# Mutating a minibinder against a MaoC/PaaZ domain protein

The target is a bacterial MaoC/PaaZ C-terminal domain-containing protein.

Target sequence: MAELTVGPISRETLQEFASASGDPNPIHVDPAAARAAGMDDVIVHGMFSMAQLGRLLTKSFSQEAIRSFRVSFVAPVPVGAALTCRGRVVDDTKVVLTAALPDGTTVARGEALIDTQEGTRRNRVREG

Starting binder sequence: MLSIFAEVFKKFPSKNPSDIKEVEVTVSNDGKDVLIRFKDNKGGESEFIAEPAYFLLFLIEQLQ

Co-folded model of the target and the binder:
Amino acid sequence: MAELTVGPISRETLQEFASASGDPNPIHVDPAAARAAGMDDVIVHGMFSMAQLGRLLTKSFSQEAIRSFRVSFVAPVPVGAALTCRGRVVDDTKVVLTAALPDGTTVARGEALIDTQEGTRRNRVREG
Amino acid sequence: MLSIFAEVFKKFPSKNPSDIKEVEVTVSNDGKDVLIRFKDNKGGESEFIAEPAYFLLFLIEQLQ
């Protein structure tokens, strides 16, 4: 599968995503709140990372073929970071996804289930 | 951009979206419903059923 590179993720992007998502947690937009929570600075929303992995999926699969999409958030993404999103098909119907920082630290892991019958339905209809 | 995360987060038990550890979106067998499940970092889980448009929004760019 192709890669998707995102960022560097700006404070303005975090403010826009906070408004759009309705996430009330100030650790994403207020440096003082992030530091009070034990971080060096504001961090990127986990759901932002999930959205980027979703974009990677739709580069290779139709939306109708994607039957499930699951993401676990495993490390914080600092403001100003870039993300590299990668995917690999492992069992004909399963895609494994990762988002990582430039130093190789994985920040999110995902899985998607692809309905090969839906993704190849046009070919199957032509049997005969 | 629609604020679909605001609707999703209203169903979340902790009401703090940043506590979310895992999100799973699954299309029903007939394609007419989407099950959205959340797990937080405190062992809490929540789920709700939504229209398929919510799944499409998870698969397309959330910031445009």

All structures and binding effects described here come from computation, not from measurement.

## 1. L2Q+K21R+E22R+V25T

Relative to the starting binder, which is the first parent sequence, L2Q+K21R+E22R+V25T does essentially nothing to predicted binding. In the binder's first strand, E22 forms a salt bridge with target R70. Arginine brings like charges together there but also pairs with target E111, which may compensate. Although the pose shifts, binder positions 21 and 25 keep their backbone hydrogen bonds to target F73 and F69. The parent sequence stays.

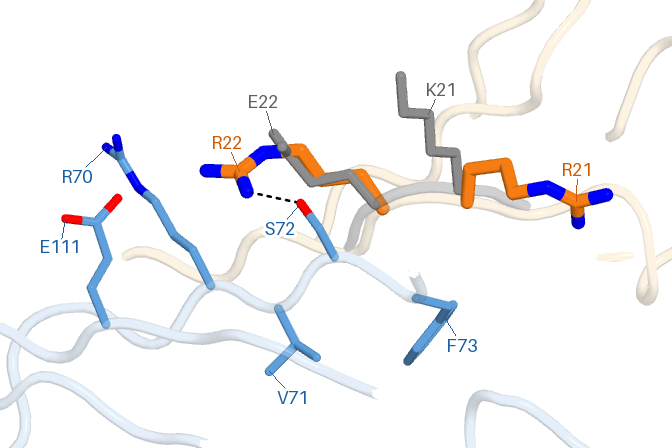
E22R and K21R near target R70, S72, F73 and E111, with old side chains in gray, new ones in orange and target residues in blue. Here and below, any dashes link polar atoms that lie close in one sampled model; some don't hold up in repeat predictions, and the text doesn't count them.

## 2. F9W+S18N+K21L+L63D

With F9W+S18N+K21L+L63D, the binder is predicted to grip the target about the same. W9, in its first helix, retains the contact with target D23 and reaches M47. D63, in its second helix, trades packing against target F17 for a salt bridge with R55, while loop position 18 loses its hydrogen bonds to target N25 and H28. Gains and losses may cancel, and nothing is carried forward.

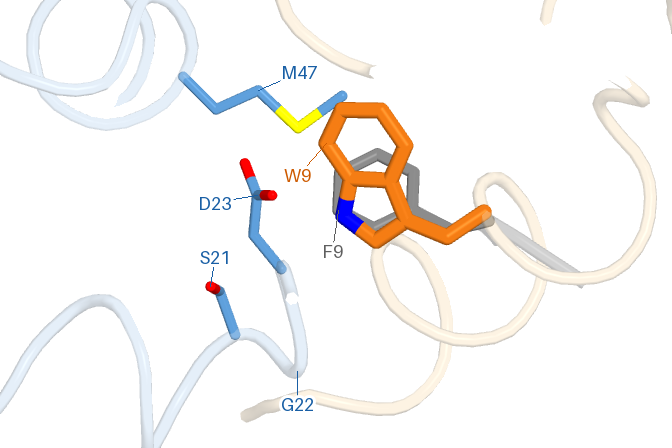
F9W beside target S21, G22, D23 and M47.

## 3. K15E+K21A+V23E+L63F

The computed effect of K15E+K21A+V23E+L63F on binding is detrimental. The variant has no reliable bound structure, so only the old contacts offer clues. Binder strand residue V23 sits against target M47, M50 and F73, and burying a carboxylate among such nonpolar groups is usually costly. This is a plausible cause, although the other mutations may contribute. The variant is dropped.

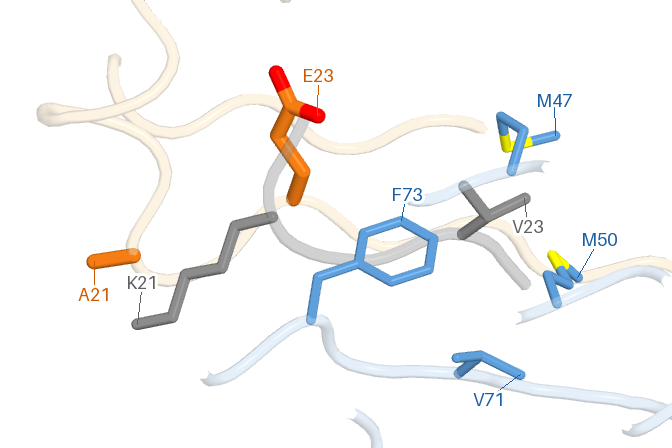
V23E and K21A laid onto the parent's pose, with target M47, M50, V71 and F73.

## 4. L63G

The L63G variant is predicted to bind much like the parent sequence. Removing this side chain from the binder's second helix ends its contact with target F17, and binder L59 also comes away from target F69. Since the mutation is made alone, the leucine appears dispensable in this background. The parent sequence is retained.

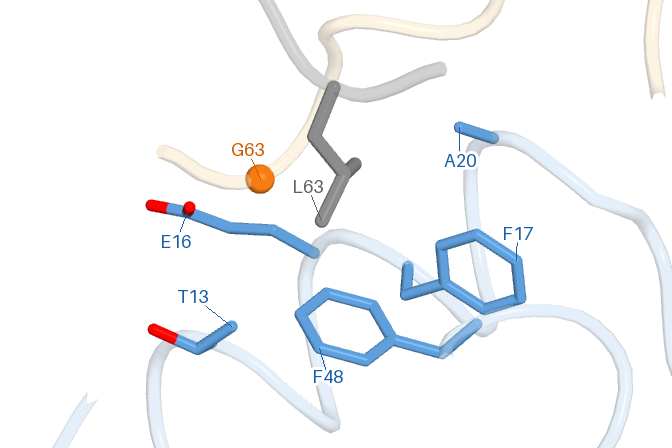
L63G with target E16, F17, A20 and F48.

## 5. S3T+K15W+F58V+L59V

If we introduce S3T+K15W+F58V+L59V, we expect steady binding. In the parent's second helix, F58 rests against target M47 and M50, and L59 against target T58, Q63, I66 and F69. Neither valine maintains a contact, and binder position 3 loses its hydrogen bond to target A20. New packing of binder L2 against target S21, and of binder F9 against target P24, may offset these losses. The mutations are not kept.

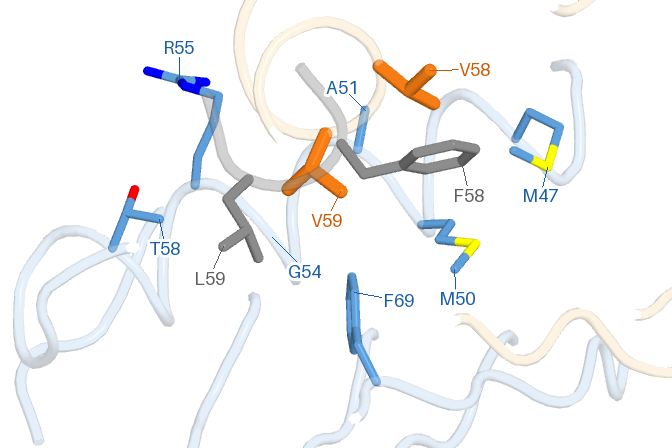
L59V and F58V with target M47, M50, T58 and F69.

## 6. S3E+P17G+S18G+E61H

S3E+P17G+S18G+E61H leaves modelled binding essentially where it is in the parent sequence. The glycines cost a binder loop its packing against target D23 and P24 and its hydrogen bonds to N25 and H28. Binder H61 only grazes target A51 and R55. The loop contacts seem to add little, perhaps because water is an equally good partner for exposed polar groups. The parent sequence stands.

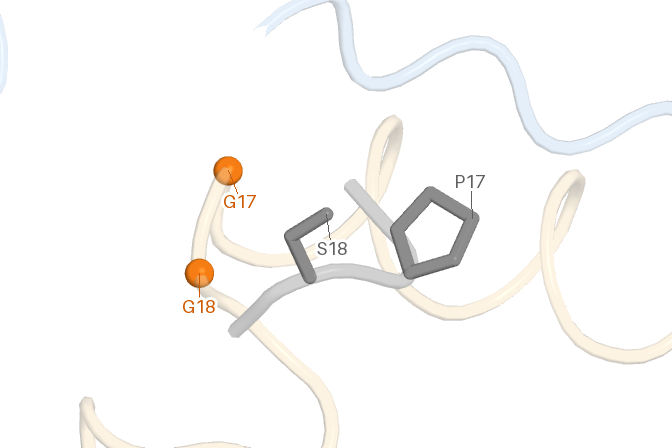
S18G and P17G, with the old binder laid onto the new pose.

## 7. E22L+E24Q+I60G+Q62N

With E22L+E24Q+I60G+Q62N, the predicted grip on the target is far worse. No dependable pose emerges. In the parent, strand residues E22 and E24 both lie against target R70, and the variant removes both negative charges. Glycine at binder position 60 may also destabilize the second helix. These explanations cannot be separated, and the variant is discarded.

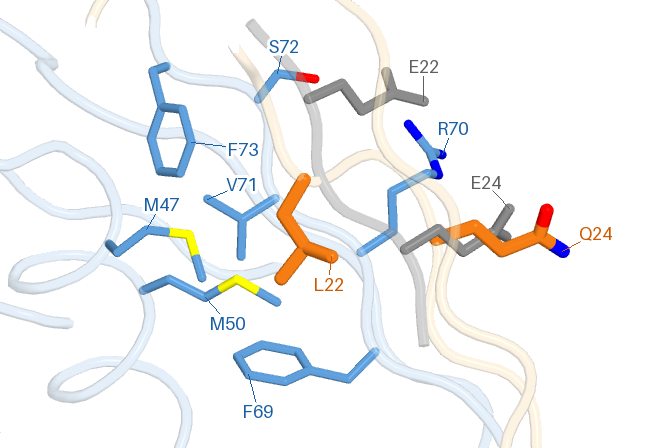
E22L and E24Q placed on the parent's pose, near target F69, R70, V71 and S72.

## 8. S3E+F5V+I20L+L63G

The predicted effect of S3E+F5V+I20L+L63G on binding is neutral. Shortening F5 in the binder's first helix gives up packing against target F17, S21 and M47. Meanwhile, binder loop residue L20 settles against target M47 and F73, where isoleucine only skims F73. One hydrophobic patch may be substituting for another. The parent sequence is unchanged.

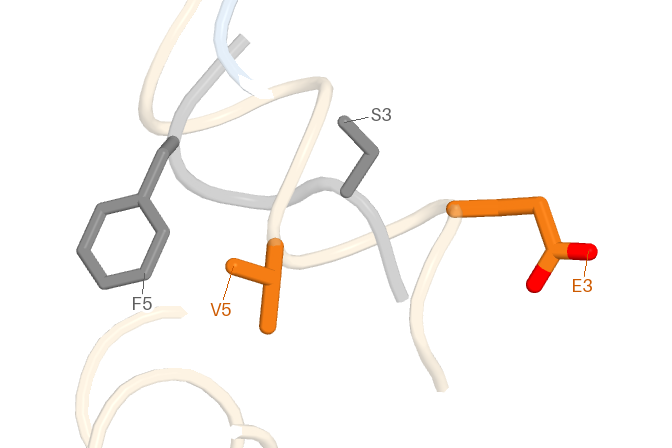
F5V and S3E, with the old binder superimposed on the new pose.

## 9. F9Y+D19L+L56F

The F9Y+D19L+L56F variant is a stronger predicted binder than the parent sequence. Tyrosine preserves the packing of binder position 9 against target D23, adds a hydrogen bond to it and also meets target S21. A ring bearing a hydroxyl plausibly suits this polar loop. Binder L19 makes light contact with target N25, I27 and I43, and binder F56 lies against target Q63 as leucine does. No single mutation can be credited, and all three enter the new parent sequence.

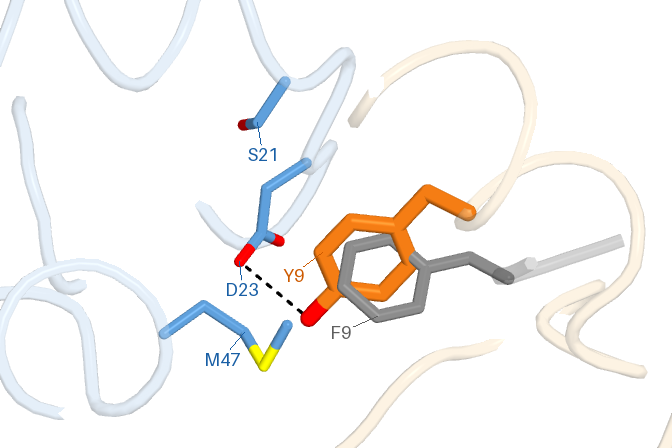
F9Y with target S21, D23 and M47.

## 10. A6L+T26Q+F58W+Q62W

On introducing A6L+T26Q+F58W+Q62W, we see computed binding hold steady. In the binder's second helix, position 62 moves from target R55 to E16, F17 and F48, whereas position 58 leaves target A51 and makes only glancing contacts. Binder position 6 loses its backbone hydrogen bond to target S21. The added bulk seems to rearrange contacts without net benefit, and it is not adopted.

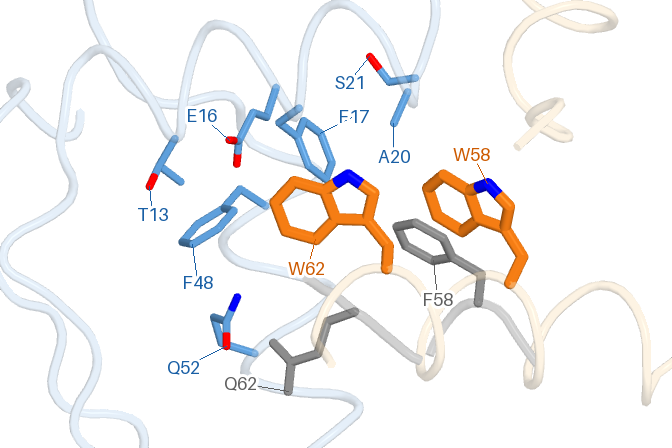
Q62W and F58W near target E16, F17, S21 and F48.

## 11. A6R

A6R does essentially nothing to predicted binding relative to the parent sequence. From the binder's first helix, arginine keeps the backbone bond to target S21, adds hydrogen bonds to the backbone of target S19 and A20, and lies along S21 and G22. The cost of ordering and desolvating a long, charged side chain may absorb what these contacts provide. Alanine stays.

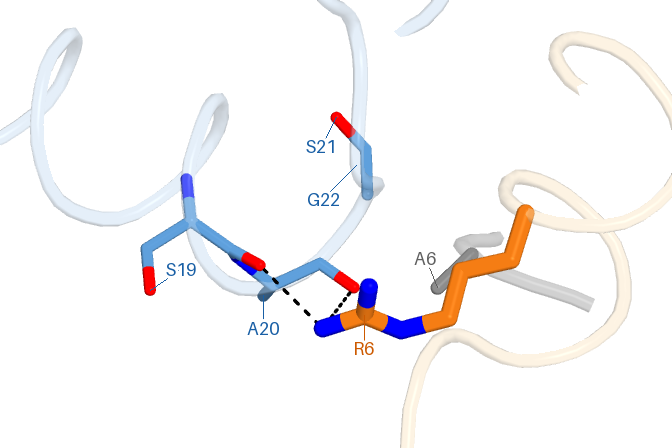
A6R beside target S19, A20, S21 and G22.

## 12. I20V+V23I+L59Y

With I20V+V23I+L59Y, the binder is expected to grip the target worse. Binder positions 20 and 23 keep the same partners, while Y59 in the second helix exchanges target F69 for T58 and Q63. The contacts do not clearly explain the decline. Isoleucine may crowd the site formed by target M47, M50 and F73, or tyrosine may fit poorly. The variant is set aside.

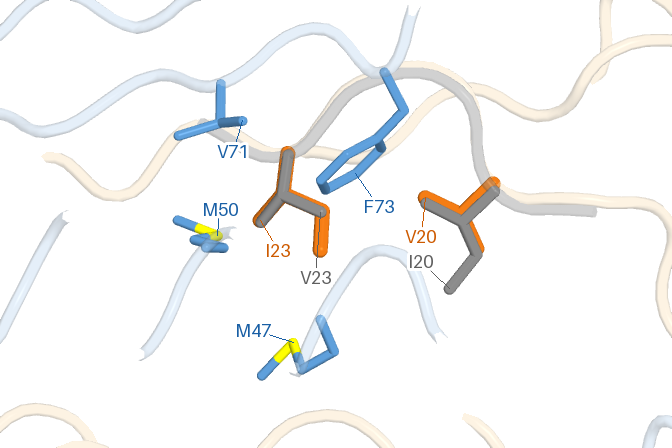
V23I and I20V with target M47, M50, V71 and F73.

## 13. P17R+L19M+F55D+L59A

The modelled effect of P17R+L19M+F55D+L59A on binding is neutral. The binder shifts, its position 17 leaving target P24 and its position 59 leaving target G54 and F69, while binder M19 gains packing against target I27. Together with variants 5 and 6, this suggests that neither P17 nor L59 is essential to the binder. The parent sequence remains in place.

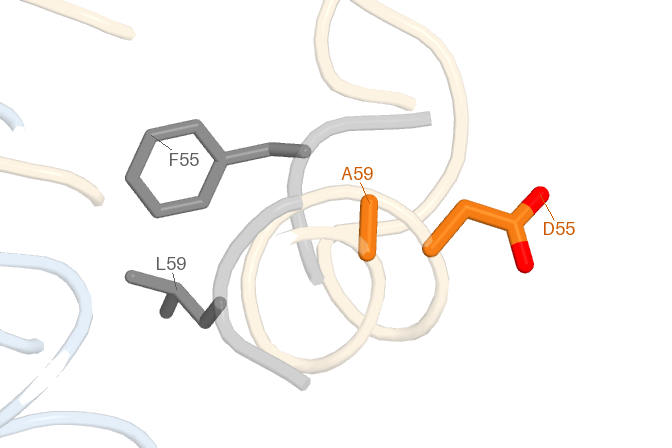
L59A and F55D, with the old binder overlaid on the new pose.

## 14. L2K+F5L+V23Q

The L2K+F5L+V23Q variant is predicted to be a far weaker binder than the parent sequence. It cannot be placed on the target with confidence. Binder positions 2 and 5 tolerate other substitutions in variants 1 and 8, so suspicion falls on V23Q. Its amide would face target M47, M50 and F73, whose side chains are poor hydrogen-bond partners. None of the mutations is kept.

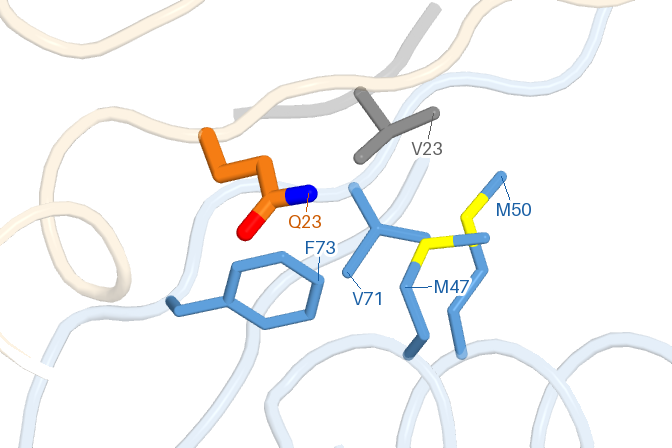
V23Q laid onto the parent's pose, among target M47, M50, V71 and F73.

## 15. M1W+S18H+V23W+I60D

If we introduce M1W+S18H+V23W+I60D, the prediction is much looser binding. Binder W23 still meets target M47, M50 and F73 and keeps its backbone bond to V71, but binder I20 loses its packing against target F73, which may reflect crowding by the indole. In the second helix, D60 replaces packing against target Q63 with a hydrogen bond to T58. Aspartate favors helices poorly and could add to the penalty. The variant is rejected.

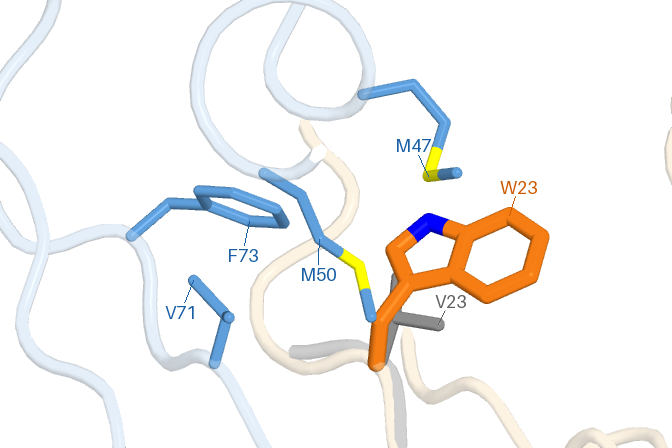
V23W against target M47, M50, V71 and F73.

## 16. A6G+E22Q+V25G

Compared with the parent sequence, A6G+E22Q+V25G makes almost no difference to computed binding. Binder Q22 lies against target R70 and hydrogen-bonds to S72 just as glutamate does, so the charge here seems optional. Binder G25 keeps its backbone pairing with target F69, an interaction that needs no side chain, though binder G6 loses its bond to target S21. The parent sequence is retained.

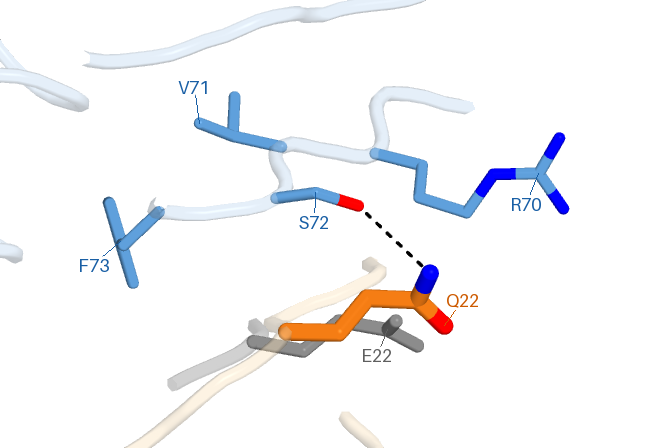
E22Q beside target R70, V71, S72 and F73.

## 17. P52R

With P52R, the binder is predicted to grip the target better. Proline at this position in the second helix has no lasting contact with the target. Arginine reaches across to form a salt bridge with target E64 and a hydrogen bond to Q63. The mutation is isolated, so it earns the credit. Charge complementarity is the likely reason, although packing also changes elsewhere. R52 joins the parent sequence.

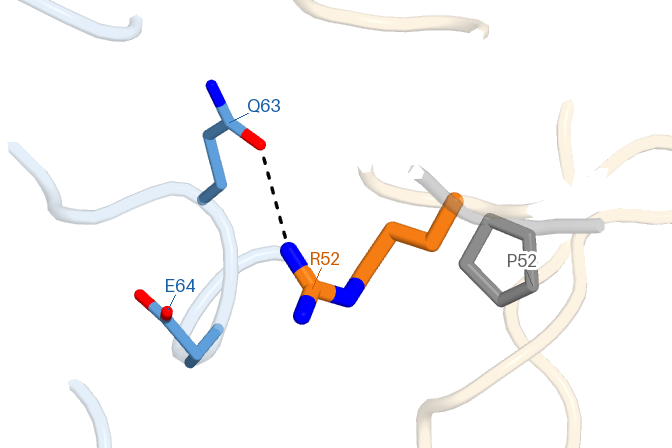
P52R with target Q63 and E64.

## 18. K10S+P13L+I60E+L63G

The predicted effect of K10S+P13L+I60E+L63G on binding is strongly favorable. Previously unengaged positions in the binder's first helix now meet a target loop, with S10 against target G22 and L13 against target D23 and P24. Replacing proline may also regularize that helix. In the second helix, E60 gives up packing against target G54, R55 and T58 and merely brushes R55, while G63 leaves target F17 and hydrogen-bonds to R55 through its backbone.

The gain comes even though binder F5 leaves target S21 and M47, and binder Y9 loses its hydrogen bond to target D23. L63G alone is neutral in an earlier background, which hints at a role for the other mutations without isolating one. All four are carried forward.

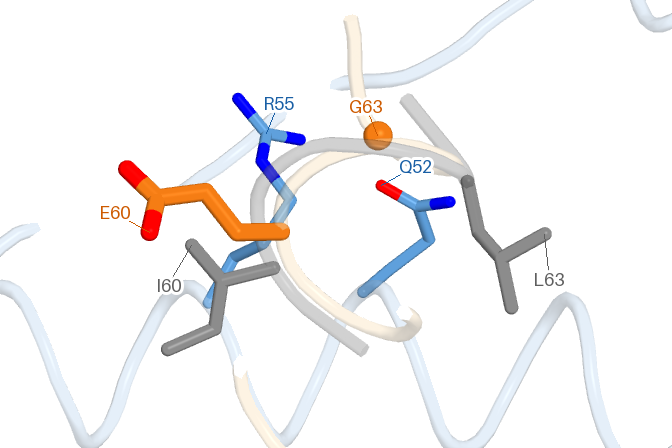
L63G and I60E near target Q52 and R55, with the old binder laid onto the new pose.

## The resulting design

The best design is variant 18, which carries F9Y+K10S+P13L+D19L+P52R+L56F+I60E+L63G relative to the start and is predicted to bind far better.

Final binder sequence: MLSIFAEVYSKFLSKNPSLIKEVEVTVSNDGKDVLIRFKDNKGGESEFIAERAYFFLFLEEQGQ

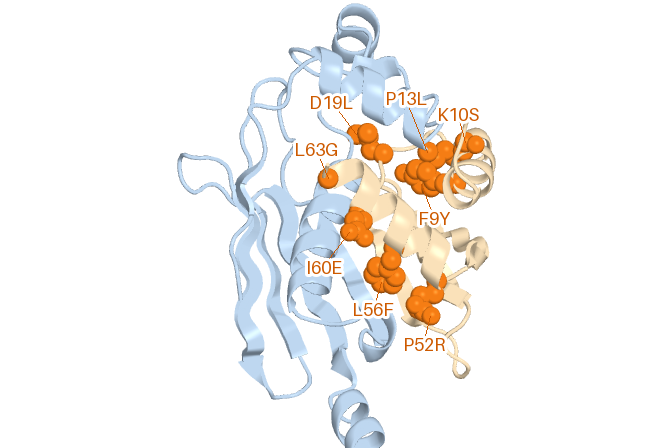
The whole final complex, with the target in pale blue, the binder in pale orange and the side chains that differ from the start as orange spheres.

## What this target wants from a binder

The predictions favor a binder strand, spanning positions 21 to 27, whose backbone pairs with target F73, V71, F69 and R67. Side chains at binder positions 21 and 25 can vary. Position 23 appears to need a small, nonpolar residue such as valine against target M47, M50 and F73. Every variant with a larger, polar or charged residue there loses predicted binding, although each carries other mutations too. Beside target R70, the charge of binder E22 can change, but removing the acids at both 22 and 24 may be risky.

Around this strand, the favored designs cover the target loop near G22 to P24 with binder Y9, S10 and L13, and place hydrophobic L19 against target I27 and aromatic F56 against target T58, Q63 and I66. These residues arrive in groups, as do binder E60 and G63, so their individual worth is uncertain. The clearest single preference is for arginine at binder position 52, opposite target Q63 and E64.

The predictions give no reward for extra hydrogen bonds from binder position 6 or for the variant with tryptophans at 58 and 62, and they tolerate small side chains at 59 and 63. What they most consistently disfavor is bulk or polarity at binder position 23.